Substitutions in a minibinder against a Brevibacillus helix-turn-helix protein

The target is a helix-turn-helix protein from Brevibacillus, possibly just one domain of it: MSLVIYMDKAKELGIFIAKAREKSGYRSQRQLSIDSGISTATLSRIESGAQMPTPETLNTLSKYLKATSYEELLERAGILHEDNHTPPSFKKGDPGDELTTIMYHKWDQLDERRRKQALKLIEILEQEADEENKKN

The starting design, and first reference, is a 65-residue minibinder: PGKGDLRRAVRRLQRKYANLISPRLPLRIVIRILDGLEKGKSVEEVRREAIALARRFVAEAKAAQ

In silico complex, binder last:
Amino acid sequence: MSLVIYMDKAKELGIFIAKAREKSGYRSQRQLSIDSGISTATLSRIESGAQMPTPETLNTLSKYLKATSYEELLERAGILHEDNHTPPSFKKGDPGDELTTIMYHKWDQLDERRRKQALKLIEILEQEADEENKKN
Amino acid sequence: PGKGDLRRAVRRLQRKYANLISPRLPLRIVIRILDGLEKGKSVEEVRREAIALARRFVAEAKAAQ
């Protein structure tokens, strides 16, 4: 990805985060900073597009920005974009697939009951895929 | 259930969607599910969001043809 495309994406993400902050009830970066622990300097750089936030920072933001979600923030940051040359790796600790790392991290945060619920929800999506395949 | 169960479930989901959407998109839906459950959303709310996201991805893939 060229430097110009990367900087455009950071600016677009920054605008989105600023709007999500206001929609979530944080009229100022300072109000969000107090709740989230992310400095106002960091929030300013993120919202202006001067800094691309890490997945860890986006996860923290998603806990306070109720107008959005972690997956949506990751997508807008370009972390979830399709890469036709690199299939996802399911090996723990594979350095070439941040998406799989994010998935396992979120799984680790769930208790056993919620993990069972997640597997059941995936089965429901399998049924949804079966229905979609019938339309084709 | 362990990470092995998750990996197997995701691989099955990817196979089911192989002719509909790219293989990274089922992983994104799973991340949305895991995040929603971690945040305390109800199973029904997470189900609704996951199905809506899956349908959006399928529609977007068809529109790109």

All structures and outcomes here are computer predictions, with no experimental confirmation.

1. Q: What does R11K+L27W+I33V do to the starting binder? A: Predicted binding is about the same, so the reference stays. Binder positions 11 and 27 both lose contact with the target's F90, while W27 keeps L99 and M103 and adds T100. The smaller V33 still meets the target's A118 and L121. These contacts with F90 may be dispensable, or their loss may be offset.

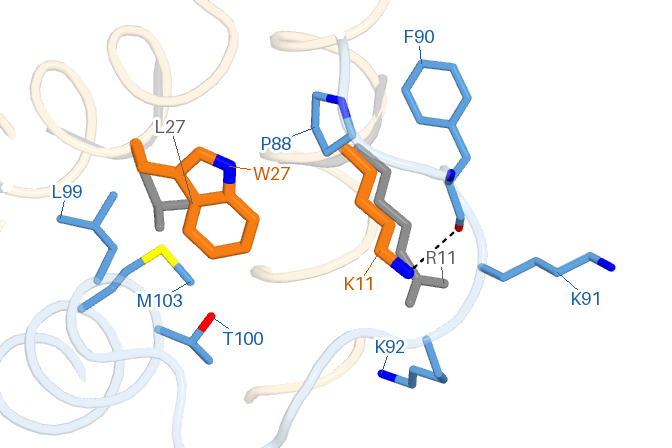
L27W and R11K near target F90, L99, T100 and M103, with old side chains in gray, new ones in orange and target residues in blue. Here and below, any dashes link polar atoms that lie close in one sampled model; only those that persist from model to model count as bonds in the text.

2. Q: How does R11M+S22T fare? A: The modelled interaction hardly changes, and neither substitution is kept. M11 lies against the target's F90, as arginine did. In a binder loop, S22 only grazed target E82, whereas T22 meets N84 and H85 and hydrogen-bonds to the N84 backbone. These additions bring no net gain, and binder V10 loses target M103.

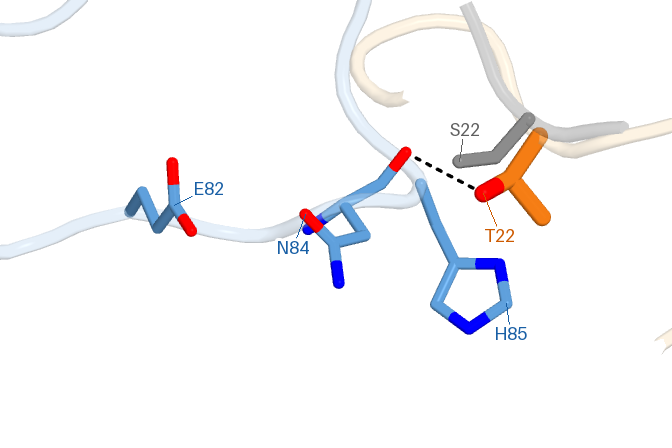
S22T with target E82, N84 and H85.

3. Q: What follows from G2Y+L20N? A: Predicted binding stays level, and the reference stands. Near the binder's N-terminus, the large Y2 only brushes target W107, just as glycine did. Loop residue 20 trades leucine's packing against target E132 and N133 for a hydrogen bond to N133, apparently a fair exchange on this polar surface.

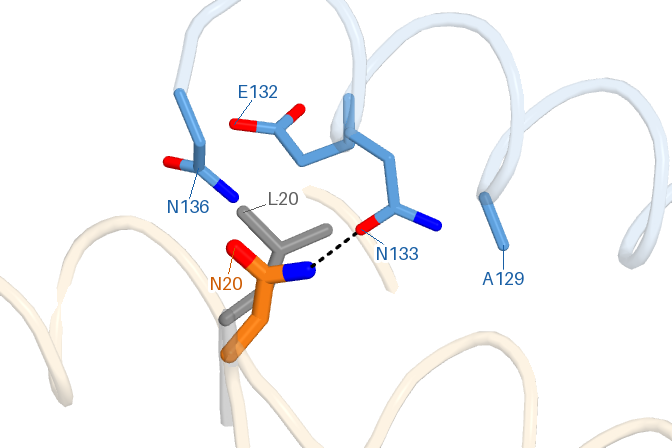
L20N with target A129, E132 and N133.

4. Q: What is the effect of K3P+K39R+R47K? A: The modelled interaction gets stronger, and this design becomes the reference. In the binder's second helix, K39 simply rested against target S62, while R39 also hydrogen-bonds to its side chain and backbone. P3 keeps target Y104 but gives up W107 and a salt bridge with D108. K47 preserves the contacts with target L121 and I124. The new hydrogen bonds may help, but no substitution is tested alone.

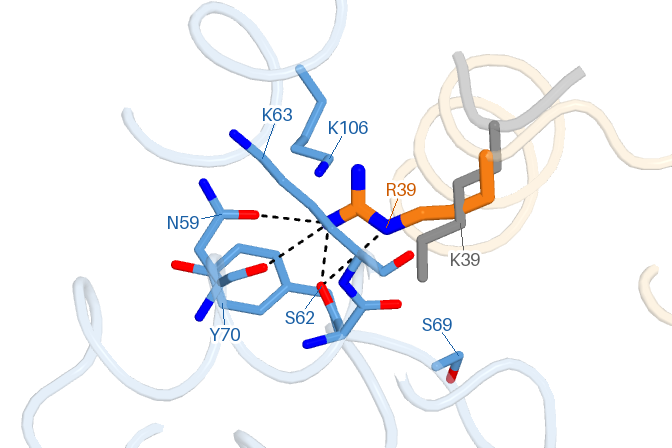
K39R with target N59, S62 and K63.

5. Q: How does L37V+I51V+V58T compare with the new reference? A: It is expected to be a weaker binder and is set aside. L37, in the binder's second helix, lay against target Q117, A118 and L121, but the shorter, branched V37 meets L110 and R114 instead. In the third helix, V51 remains marginal and T58 gains contact with target E132. Losing leucine's fit is a plausible cause.

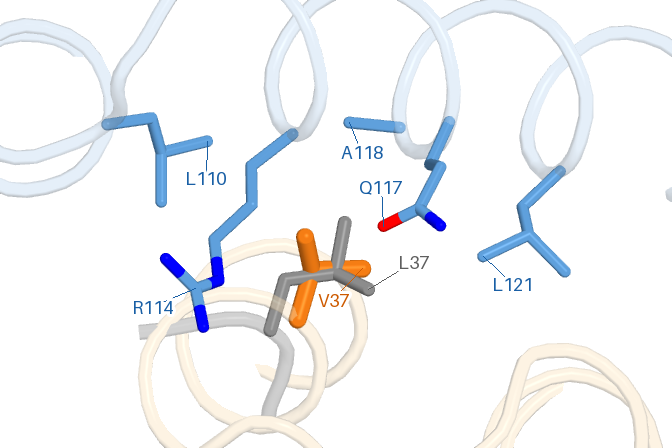
L37V with target L110, R114, Q117, A118 and L121.

6. Q: What happens with R11K+L25S+V46T? A: The set is predicted to impair binding and is dropped. Binder K11 still touches target F90, while S25 loses leucine's faint contact with N84. T46, in the third helix, keeps the contact with target L121 but brings a hydroxyl to a nonpolar neighbor. That mismatch could be costly, though the contacts change too little to settle it.

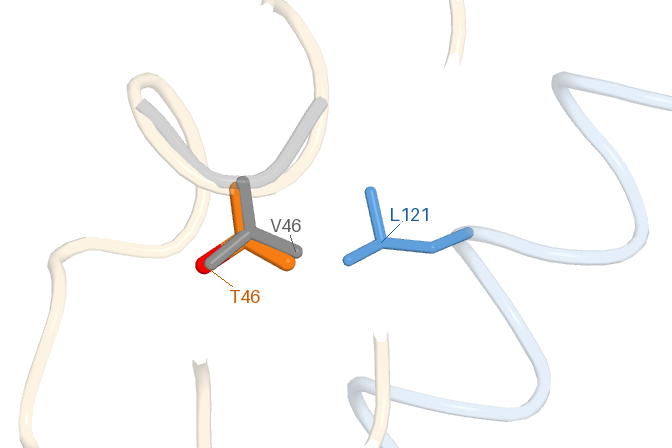
V46T with target L121.

7. Q: Where does E38P+R39E+V58A leave the design? A: Predicted binding is essentially unchanged, so the reference is retained. At the end of the binder's second helix, P38 meets target L110 in place of glutamate's salt bridge with K106 and contact with Q109. E39 loses S62 entirely, and A58 stays peripheral. The bonds to target S62 therefore seem replaceable, which cautions against crediting R39 alone for round 4.

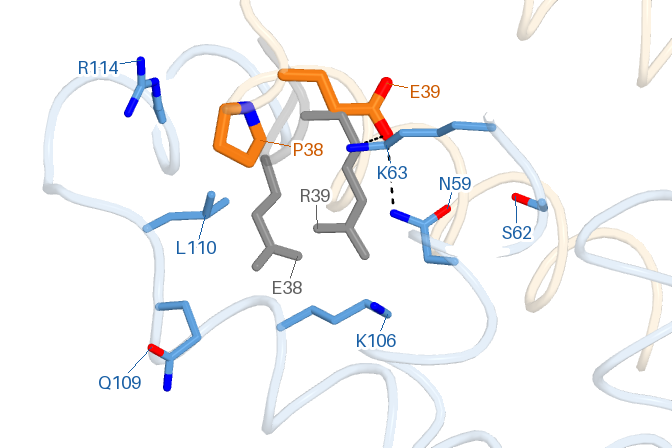
R39E and E38P with target S62, K106, Q109 and L110.

8. Q: What comes of A9F+Y17L, both in the binder's first helix? A: The design is predicted to bind worse and is not kept. F9 adds target L119 to alanine's contact with I122, and L17 touches A129 as tyrosine did. Elsewhere, binder L20 loses target N133, and binder R55 no longer packs against E128. The changed side-chain sizes may shift how the binder sits, outweighing the extra contact.

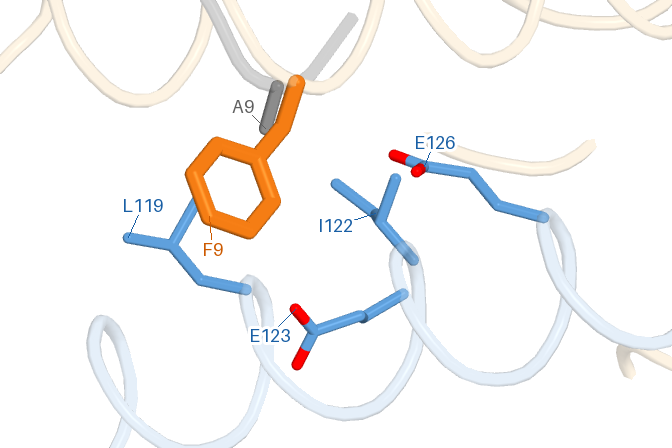
A9F with target L119, I122 and E126.

9. Q: And R11F+Y17H+L20R? A: The modelled interaction gets weaker, leaving the reference in place. Binder F11 only skims target F90, H17 keeps A129, and R20 keeps E132 but loses N133. Binder R55 again loses its packing against target E128. Both replacements of Y17 occur in designs with weaker predicted binding, so tyrosine may suit this position, although other substitutions accompany each.

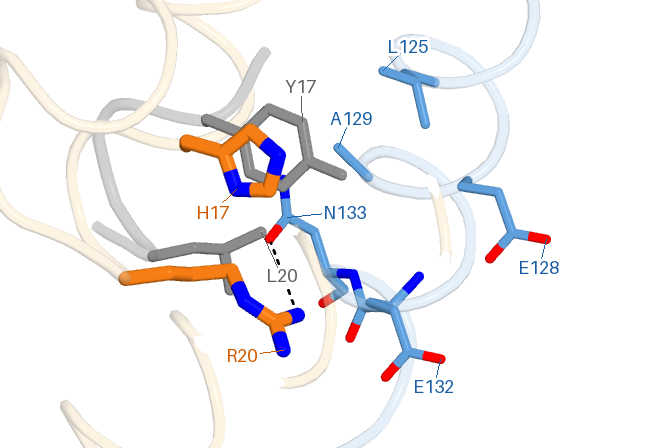
L20R and Y17H with target A129, E132 and N133.

10. Q: What does N19Q+L25A+R39Q bring? A: It is predicted to impair binding and is discarded. Binder position 19 has no lasting target contact either way, and A25 loses the light touch on target N84. Q39 hydrogen-bonds to the target backbone at S62, L65 and T68, where arginine bonded only to S62. Extra hydrogen bonds are evidently not enough, perhaps because binder V10 loses target M103 and binder R28 loses packing against E75.

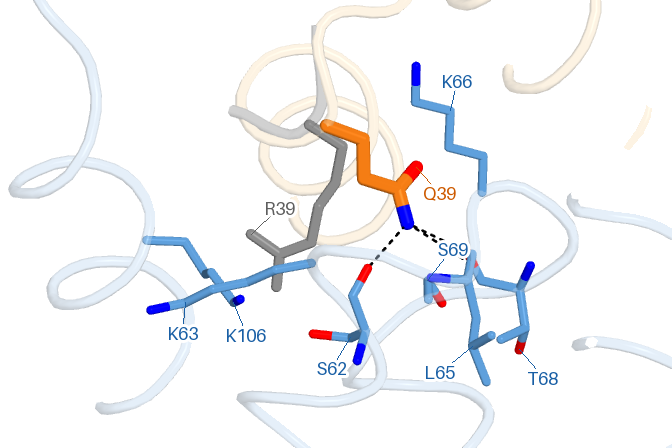
R39Q with target S62, L65, K66 and T68.

11. Q: How does the binder respond to L25A+K41R+R55I? A: It is expected to be a weaker binder, and the reference holds. In the third helix, R55 packed against target E128 and formed a salt bridge with it, but uncharged I55 makes no lasting contact. A25 again leaves target N84, and position 41 stays off the interface. The lost charge pair is a likely contributor, though every design that shrinks L25 also has weaker predicted binding.

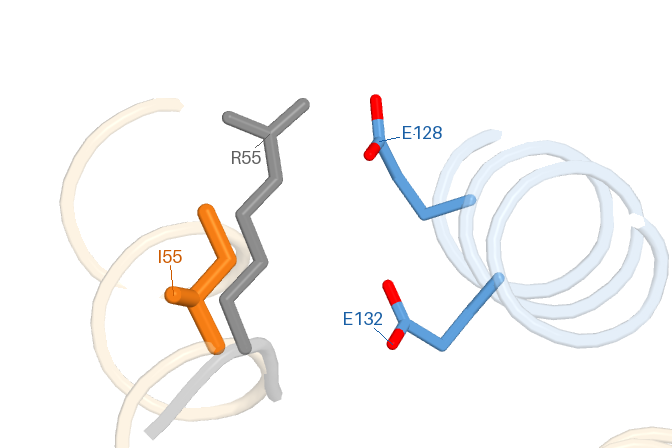
R55I with target E128 and E132.

12. Q: What is the result of P1L+L37V+K47V? A: The design is predicted to bind far worse and is abandoned. Binder L1 keeps all of proline's contacts, including target W107 and L119, and adds backbone hydrogen bonds to E112 and R115. V37 again reaches target L110 and R114, while V47 keeps I124. Both valines, however, lose target L121. Uncovering that hydrophobic residue from two binder helices could explain the drop, although P1L may contribute too.

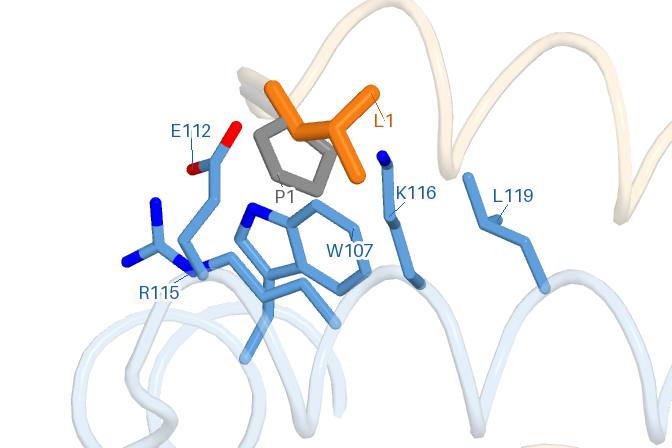
P1L with target W107, E112, R115, K116 and L119.

13. Q: What does R7L+L27F do? A: The modelled interaction is about as strong as before, so the pair is not carried forward. Binder L7 meets target F90 as arginine did. In the second helix, F27 keeps target P88 and L99 and exchanges T100 for F90 and M103. Together with round 1, this suggests that the largely nonpolar patch accepts several bulky side chains without favoring aromatic ones.

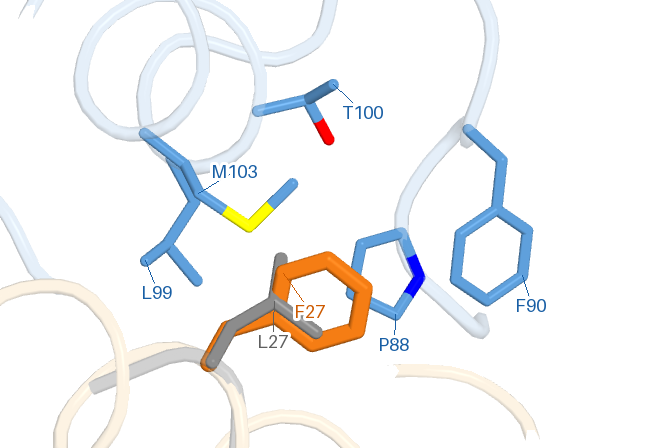
L27F with target P88, F90, L99, T100 and M103.

14. Q: How does G2A+A54M turn out? A: The modelled interaction gets weaker, and both substitutions are dropped. Binder A2 and M54 only graze target W107 and L125, respectively, like the residues they replace. Elsewhere, binder K16, L20 and R55 lose packing against target D130, N133 and E128, even as Y17 gains hydrogen bonds. The larger methionine might disturb the binder's helix packing, but the direct contacts offer no explanation.

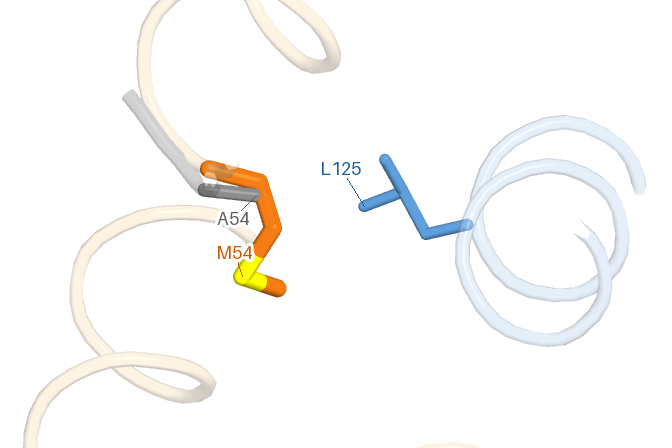
A54M with target L125.

15. Q: What is the effect of R11K+P26V? A: The pair is predicted to improve binding and becomes the reference. Binder K11 loses target F90, and position 26 has no lasting target contact before or after, while neighboring L27 regains target M103. The substituted residues' own contacts do not explain the gain. R11K brought no net benefit with other partners in rounds 1 and 6, so replacing proline early in the second helix may be what helps, perhaps by letting that helix settle differently.

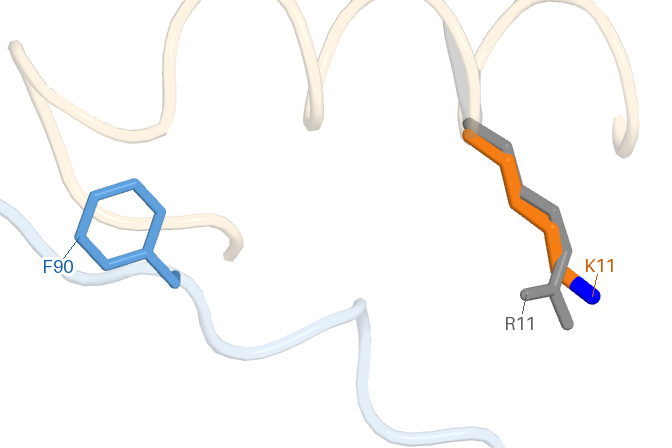
R11K with target F90.

16. Q: What happens when this reference takes V10R+R28Q+D35I? A: It is expected to be a much weaker binder, and the substitutions are not kept. In the second helix, Q28 trades arginine's salt bridges with target E71 and E75 for contacts with L80 and the H81 backbone. I35 stays against target Y70 and K106 but cannot form aspartate's salt bridge with K106. In the first helix, R10 places a charge against nonpolar target M103. Lost charge pairs and a poorly housed arginine could each contribute.

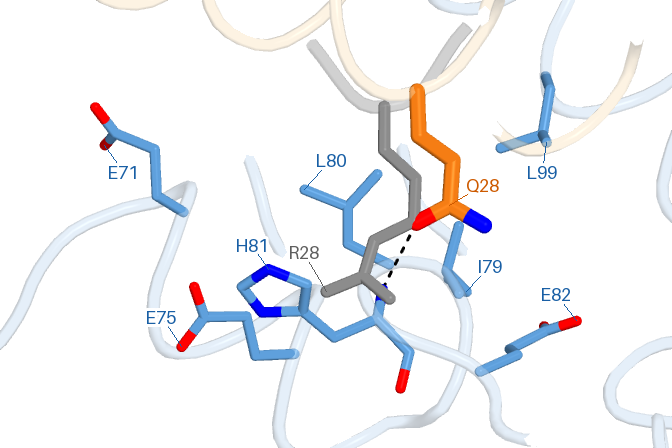
R28Q with target E71, E75, L80 and H81.

The best design comes from round 15. It carries K3P+R11K+P26V+K39R+R47K, has a confidently modelled interface, and is predicted to bind far better than the start. Its sequence is: PGPGDLRRAVKRLQRKYANLISPRLVLRIVIRILDGLERGKSVEEVKREAIALARRFVAEAKAAQ

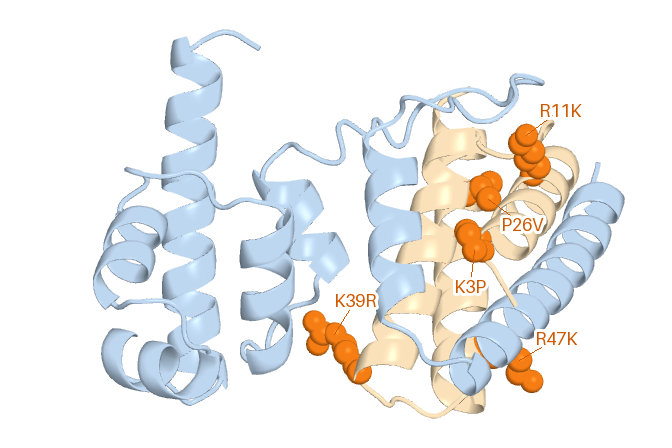
The whole final complex, with the target in pale blue, the binder in pale orange and side chains that differ from the start as orange spheres.

Because the substitutions come in groups, the target's preferences are inferences. The predictions favor a hydrophobic core, with binder L6, V10, L27, V30, I31 and L34 around target M103 and its neighbors. Binder A9, L13, I33, L37, V43, V46 and A50 cover the target helix bearing A118, L121, I122 and L125, though several of these positions are never varied. Side chains long enough to reach target L121, as in binder L37 and K47, appear especially useful.

Around that core, the predictions favor complementary charges: binder R28 and R32 facing target E71, D35 facing K106, R55 facing E128, and R12 and K16 facing E126 and D130. They also support keeping binder Y17 and L25, and probably valine over proline at 26. Position 27 accepts several large hydrophobic residues, while 7, 11, 38 and 39 tolerate some variety.

The predictions argue against shortening binder residues 37 and 47, placing polar or charged groups at 10 or 46, adding bulk at 9 or 54, and removing the charges at 28, 35 and 55. Extra hydrogen bonds at the edge of the interface do not reliably make up for such changes.